# Designing a minibinder against XisI

The target was the XisI protein from Cyanophyceae.

Target sequence: MAINNYSEIIQTVIREQAELHQSGYLPIETILDIERHHYLLLQVGWIKDHWVYGSILHLDIIDCKIYIQQNNTEQVIAQRLVELGVPKTDIVIGFHSPFKRQFTDYAVG

Starting binder sequence: MTELEKKIAEAAREILSRIKEPGNLQGDFIYVIVVRVAERLGLDPEKIDEYELVRRVVFAEYEKLEAEQ

The predicted pose of the binder on its target:
């Protein structure tokens, strides 16, 4: 039950960010693996002579918690998740080391 | 610095400071920021002169933010 609700919240956040990142010049790709709980918004393409391949936003569900594995958006994604009803104890800032996670209100793992 | 350059620097700083919450810009992702700044200001990133102006100012602003850390 909580995993299904978190999946729907994550998809809302990914789609919000995909809309904000719509561009006539920058191709983006949305990947929603609902079965394995990997949710990505990717930048994939050429900008002039530079090949760009990377995540704009990457969220996983691991052990019933939402991991923010990458956030290159202009939004504090953890706060958006809280606004949508995810308790802070179920949010892990995945790009923080386990040591750094101890100094936030979010989960360590 | 021209008025346009000031607007580019302001937009770049706004975007870069907000992304800083996770603290990660990966590889060539800064070029995405160049295009986003251009679009926000109504400039055409496919016109070489406009792209290069935005790129130069965005990179300079990024270096300033790096030095402030």
């Amino acid at each position: 039950m909580a995993i299904n609700n978190y999946s729907e919240i994550i998809q809302t956040v990914i789609r919000e960010q995909a809309e904000l990142h719509q561009s006539g010049y920058l191709p983006i790709e949305t990947i929603l693996d609902i079965e394995r709980h990997h949710y990505l918004l990717l930048q994939v393409g050429w900008i002039k002579d530079h090949w760009v391949y990377g995540s704009i936003l990457h969220l996983d569900i691991i052990d019933c918690k939402i991991y923010i594995q990458q956030n290159n958006t202009e939004q504090v994604i953890a706060q958006r998740l809280v606004e949508l009803g995810v308790p802070k104890t179920d949010i892990v800032i995945g790009f923080h080391s386990p040591f750094k996670r101890q100094f936030t209100d979010y989960a360590v793992g | 610095m021209t008025e346009l350059e000031k607007k580019i620097a302001e937009a770049a700083r706004e975007i870069l400071s907000r992304i800083k919450e996770p603290g990660n810009l990966q590889g060539d992702f800064i070029y995405v920021i160049v295009v986003r700044v251009a679009e926000r200001l109504g400039l055409d990133p496919e016109k070489i002169d406009e792209y290069e102006l935005v790129r130069r100012v965005v990179f300079a602003e990024y270096e300033k933010l790096e030095a402030e850390q």

All structures and outcomes here were computed, and none was tested by experiment.

## Helix 2 and the target's strands

The first variant combined Y31Q and E46D. Binder Tyr31, in helix 2, had rested against target Ile47 and His50, hydrogen-bonding to the latter, while loop residue Glu46 touched target Tyr25. The result was a predicted loss, and the starting design remained the incumbent. The complex could not be modelled with confidence, so neither substitution could be singled out.

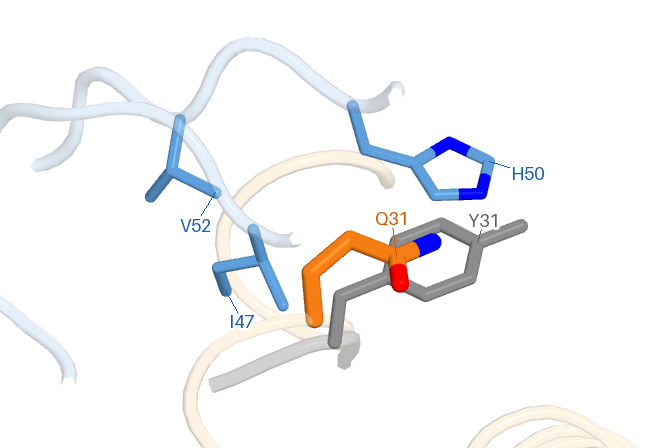
Y31Q near target Ile47, His50 and Val52, with the old side chain in gray, the new in orange and target residues in blue. The close-ups each come from a single predicted structure, whose polar contacts are dashed; the text goes by what most predictions agree on, which may be fewer bonds.

F29N and V35A both altered helix 2. Phe29 had lain against target Gln43, Ile56 and Asn72, and Val35 against target Tyr25, Leu26 and Ile47. This variant scored below the incumbent. Again no reliable pose emerged; stripping away nonpolar surface at both sites was a plausible cause.

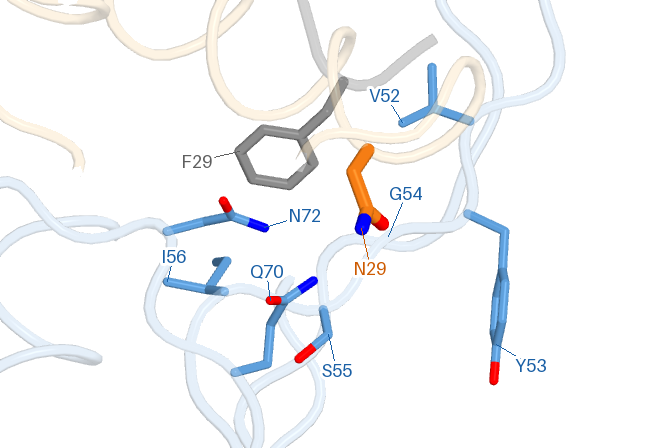
F29N near target Gly54, Ser55, Ile56 and Asn72.

Next came P22W and Y31F. Pro22, in helix 1, had only grazed target Asn71, and Tyr31 had contacted target Ile47 and His50. The calculation showed no clear preference, so the incumbent stayed. Trp22 formed a backbone hydrogen bond to target Asn71 and reached target Val76, but binder Arg18 and Arg36 lost their salt bridges to target Glu74. Phe31 kept the ring contacts without the hydrogen bond, suggesting that the hydroxyl was dispensable.

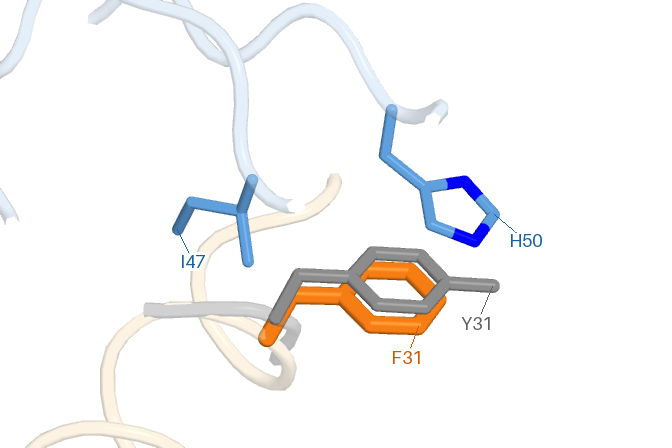
Y31F beside target Ile47 and His50.

## Helix 1, its adjoining loop and neighboring contacts

N24K and Q26K changed the loop after helix 1. Asn24 had brushed target Gln70, Asn72 and Phe95, and Gln26 had brushed target Gln70. The variant scored level with the incumbent and was not kept. Neither lysine made a lasting contact, and in this pose there had probably been little to lose.

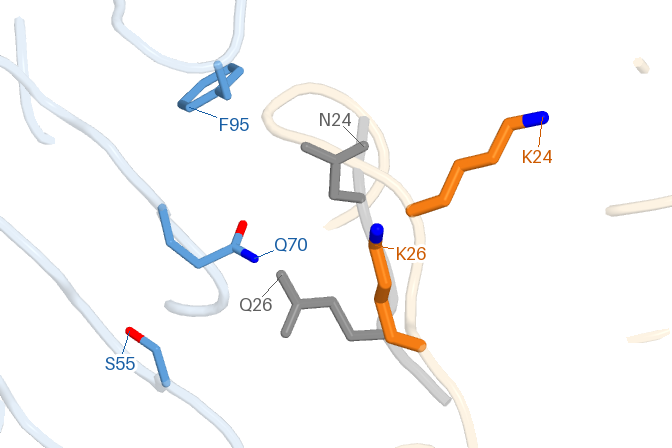
N24K and Q26K near target Ser55, Gln70 and Phe95.

P22V was paired with I48D. Pro22 had scarcely reached target Asn71, and Ile48, in helix 3, had no stable partner. A large predicted gain made this variant the incumbent. Val22 hydrogen-bonded through its backbone to target Asn71 and nestled against target Glu74, Gln75 and Val76, while Asp48 formed a salt bridge with target Lys48. Replacing proline frees a backbone NH, but Trp22 had made the same bond without a net benefit. Valine's compact fit, the new charge pair, or both may have made the difference.

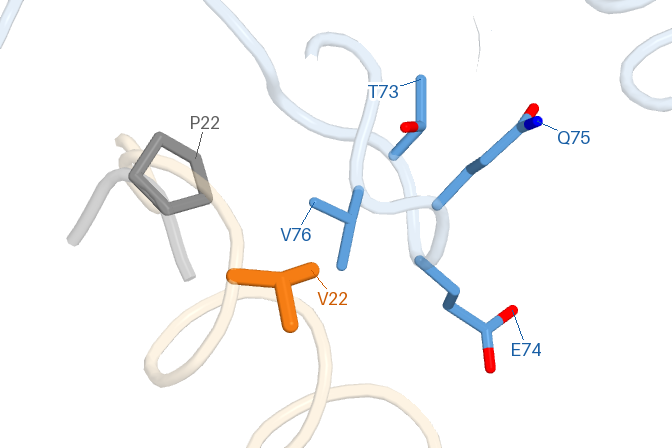
P22V beside target Thr73, Glu74, Gln75 and Val76, with the old binder superposed on the new pose.

I19R and V32L followed. Ile19, in helix 1, had sat against target Asn72, Thr73 and Glu74, and Val32, in helix 2, against target Gln43. The calculation strongly disfavored the pair. Arg19 hydrogen-bonded to target His21 and the Asn72 backbone and formed a salt bridge with target Glu74, while Leu32 touched target Leu26 instead of Gln43. Those bonds may not have repaid the cost of removing water from a charged group, though Leu32 could also have been responsible.

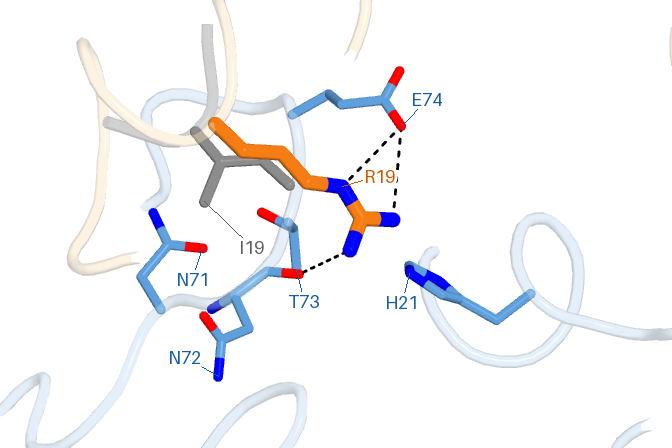
I19R among target His21, Asn72, Thr73 and Glu74.

Another variant carried I19S and V22K, replacing the two aliphatic residues that lined target Asn71 to Val76. It scored far below the incumbent. Ser19 made no persistent contact, and Lys22 touched only target Asn72. Binder Glu21 moved in against target Asn71 and Val76, and the backbone bonds from binder positions 22 and 24 to target Asn71 disappeared. Losing both nonpolar side chains apparently let this segment slip.

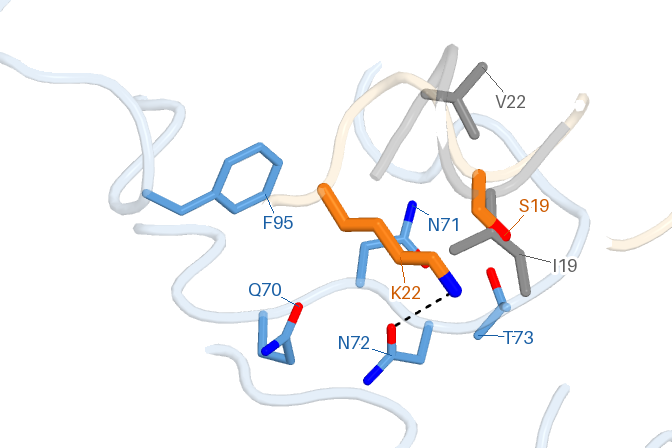
V22K and I19S near target Gln70 to Thr73 and Phe95, with the old binder superposed on the new pose.

L25I came with E39A. Loop residue Leu25 had skimmed target Asn72, while Glu39, in helix 2, had hydrogen-bonded to target Ser23 and leaned on target Tyr25. The outcome was a predicted loss. Ile25 remained just as peripheral, but Ala39 no longer reached the target, making the missing glutamate the likelier cause.

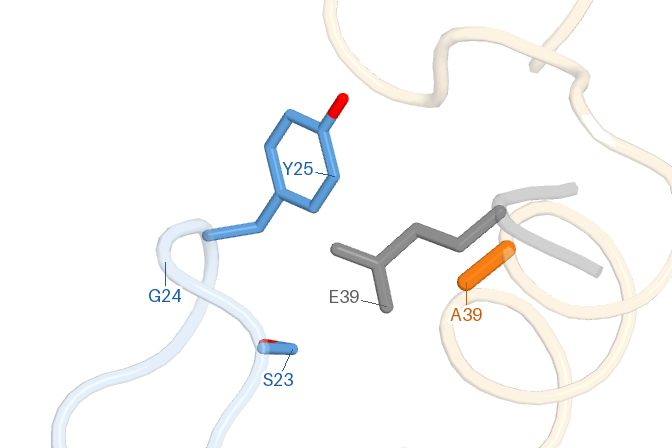
E39A beside target Ser23, Gly24 and Tyr25.

I15K and Q26S were tried together. Ile15, in helix 1, had touched target Glu74, and the Gln26 backbone had hydrogen-bonded to target Asn72. The calculation favored this variant, which became the incumbent. Lys15 formed a salt bridge with target Glu74, and Ser26 kept the backbone bond while adding a side-chain bond to target Asn72. Either could have helped, since each gave a polar target group a complementary partner.

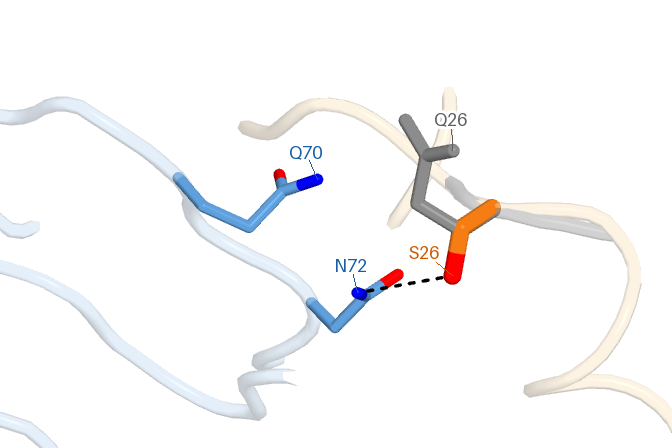
Q26S near target Gln70 and Asn72.

## Helix 2 between target Tyr25 and Val52

Y31P and A38L both lay in helix 2. Tyr31 still contacted target Ile47 and hydrogen-bonded to target His50, whereas Ala38 had no regular partner. This variant scored above the incumbent and replaced it. Pro31 and binder Val35 now met target Val52, Leu38 lay against target Tyr25, and binder Phe29 reached target Gly54 and Ser55, although Ser26 lost its bonds to target Asn72. Proline is often tolerated near the start of a helix, and its small ring may have let helix 2 settle closer. Leucine's added nonpolar contact was an equally plausible contributor.

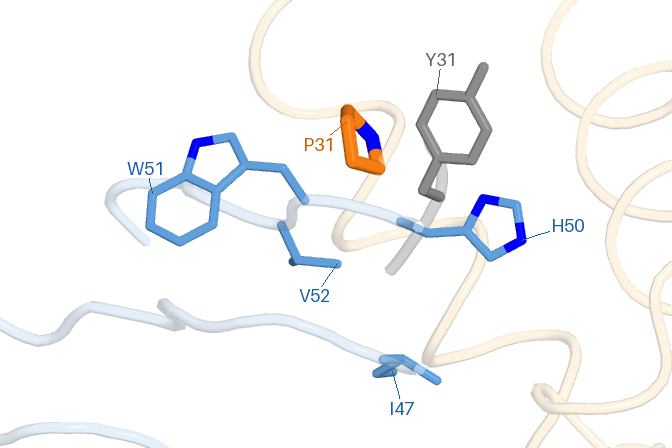
Y31P beside target Ile47, His50, Trp51 and Val52.

## Contacts around target Gln70 to Val76 and Tyr25

I19H was combined with N24T. Ile19 had touched target Asn72. By now Asn24 hydrogen-bonded to target Gln70, rested against it and target Phe95, and paired backbone to backbone with target Asn71. A large predicted loss followed. His19 shifted to target Thr73 and Glu74, and Thr24 bonded to the target Thr73 backbone instead. Binder Val22 also lost its bond to target Asn71, suggesting that the loop had fallen out of register.

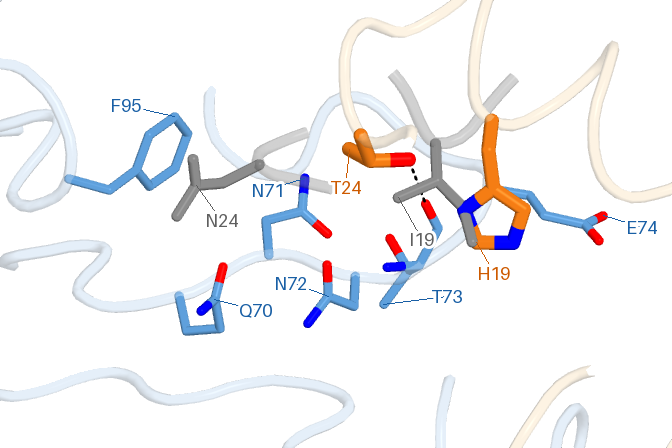
N24T and I19H near target Gln70 to Glu74 and Phe95.

I19H was then paired with E39Q. Ile19 had contacted target Asn72, and Glu39 had hydrogen-bonded to target Ser23 and the Gly24 backbone while touching target Tyr25. This variant also fell far below the incumbent. His19 bonded to the target Asn72 backbone. Gln39 kept the Ser23 bond but lost the one to Gly24, and binder Leu38 left target Tyr25. The shared histidine was suspect, although neutralizing Glu39 may have cost something too.

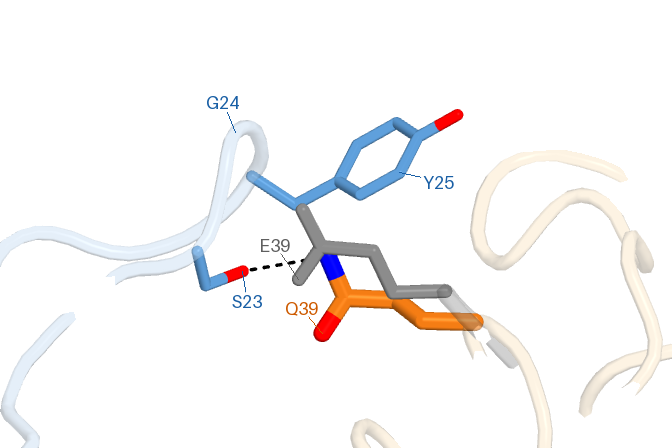
E39Q beside target Ser23, Gly24 and Tyr25.

N24E and Y51V replaced the asparagine that met target Gln70, Asn71 and Phe95 and the helix 3 tyrosine that touched target His50. The pair was heavily disfavored. Glu24 kept the backbone pairing and the Phe95 contact but lost Gln70, and Val51 touched target Ile47 instead. A charge beside an aromatic ring may have been costly, as may the smaller side chain at position 51.

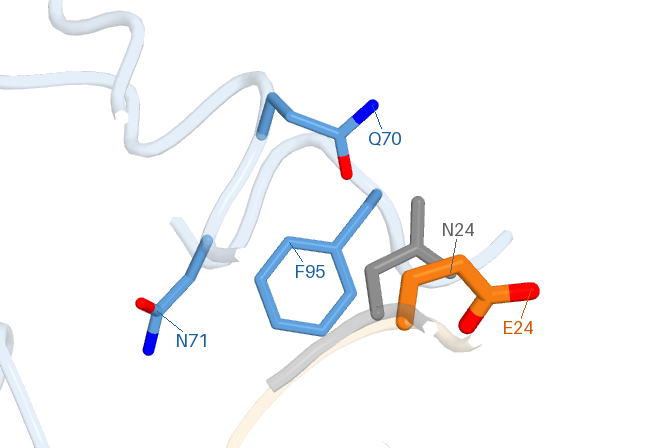
N24E near target Gln70, Asn71 and Phe95.

V22W and L25Y introduced two aromatic rings. Val22 had fitted against target Glu74, Gln75 and Val76, while Leu25 hardly touched target Asn72. The calculation returned a large loss. Trp22 kept the backbone bond to target Asn71 but otherwise touched only target Val76, and Tyr25 of the binder found no stable partner. Tryptophan probably fitted less closely than valine, consistent with the earlier variant in which it brought no net improvement over proline.

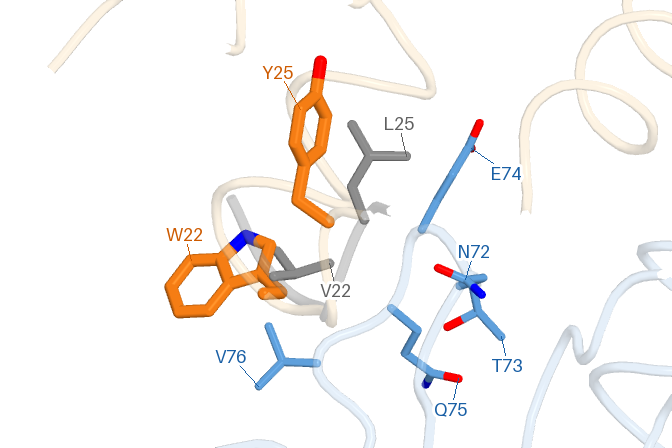
V22W and L25Y near target Asn72 to Val76.

R18F accompanied E46G. Arg18, in helix 1, had lain against target Glu74 and hydrogen-bonded to its backbone, while Glu46 grazed target Ile47 and Lys48. The variant scored below the incumbent. Phe18 still touched target Glu74 but could not supply the hydrogen bond, a likely cost that a new backbone bond from Gly46 to target Lys48 did not offset.

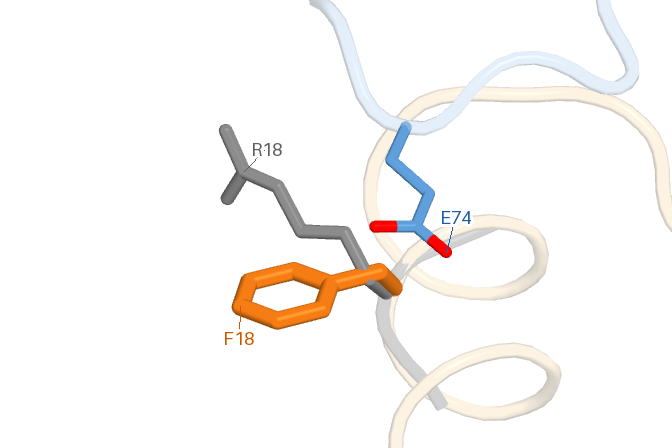
R18F beside target Glu74.

K15V and I19L changed helix 1, where Lys15 had formed a salt bridge with target Glu74 and Ile19 had touched target Asn72. The prediction was essentially unchanged, and the incumbent stood. Val15 touched target Glu74, and Leu19 touched both it and target Asn72. Binder Arg36 and Arg40 took over the pairing with Glu74, possibly compensating for the lysine, while leucine preserved the aliphatic character of position 19.

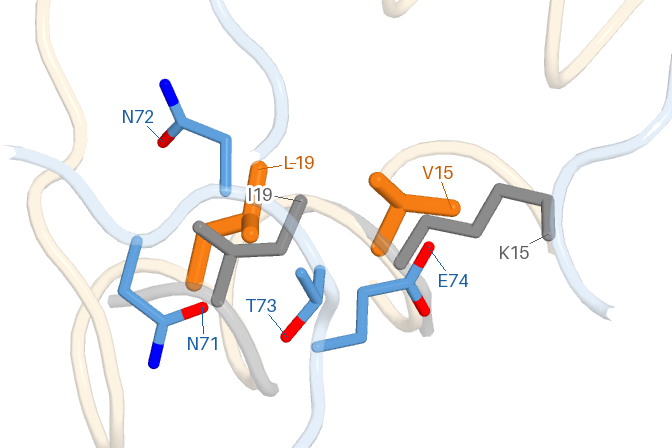
I19L and K15V near target Asn71 to Glu74.

N24W was tested with R36H. Asn24 had engaged target Gln70, Asn71 and Phe95, and Arg36, in helix 2, had touched target His21. The variant scored about even with the incumbent and was not adopted. His36 made no lasting contact. Trp24 lost the side-chain hydrogen bond but kept the backbone pairing and lay against target Gln70 and Phe95, suggesting that these contacts mattered more.

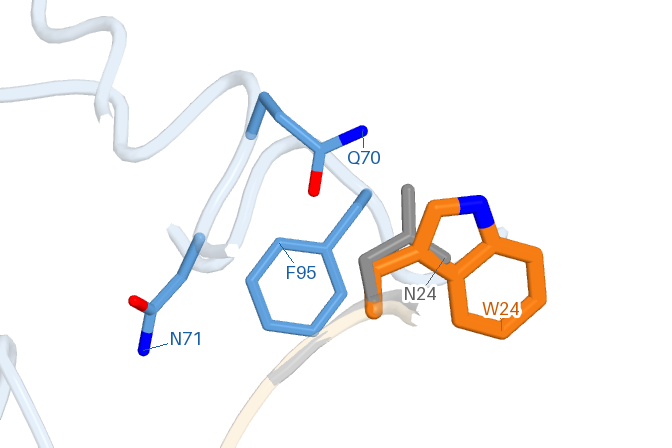
N24W near target Gln70, Asn71 and Phe95.

## The interface as a whole

The best design carried I15K, P22V, Q26S, Y31P, A38L and I48D. It scored far above the starting design, and its interface was predicted with confidence.

Final binder sequence: MTELEKKIAEAAREKLSRIKEVGNLSGDFIPVIVVRVLERLGLDPEKDDEYELVRRVVFAEYEKLEAEQ

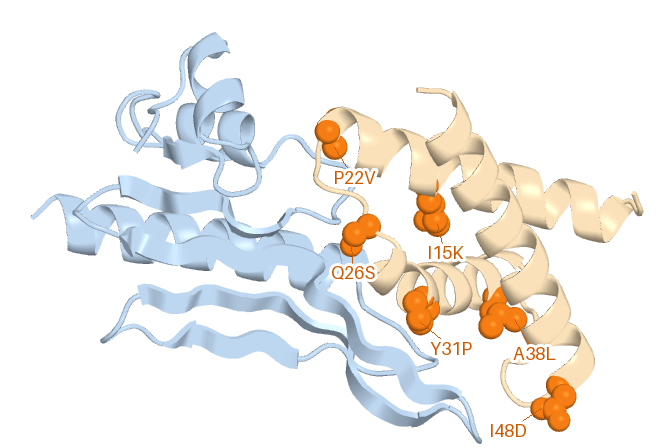
The final complex, with the target in pale blue, the binder in pale orange and side chains that differ from the start as orange spheres.

Because substitutions came in pairs, preferences at single positions remained inferences. Along target Gln70 to Val76, the predictions favored an aliphatic residue at binder position 19, a compact valine at 22, and backbone hydrogen bonds from 22 and 24 to target Asn71. Position 24 accommodated asparagine or tryptophan, both covering target Gln70 and Phe95. Target Glu74 was best served by Arg18 at its backbone and a nearby positive charge, such as Lys15.

Across the target's strands and Tyr25, the predictions favored nonpolar Phe29, Pro31, Val35 and Leu38 on the binder. Flanking these, binder Glu39 hydrogen-bonded to target Ser23 and Gly24, and binder Asp48 paired with target Lys48.

The calculation disfavored variants with polar or charged residues at binder position 19, tryptophan or lysine in place of Val22, threonine or glutamate at 24, or replacements for Arg18 or Glu39, as well as the one that trimmed Phe29 and Val35 together. Overall, it favored close nonpolar fit and preserved backbone pairing over simply adding polar bonds.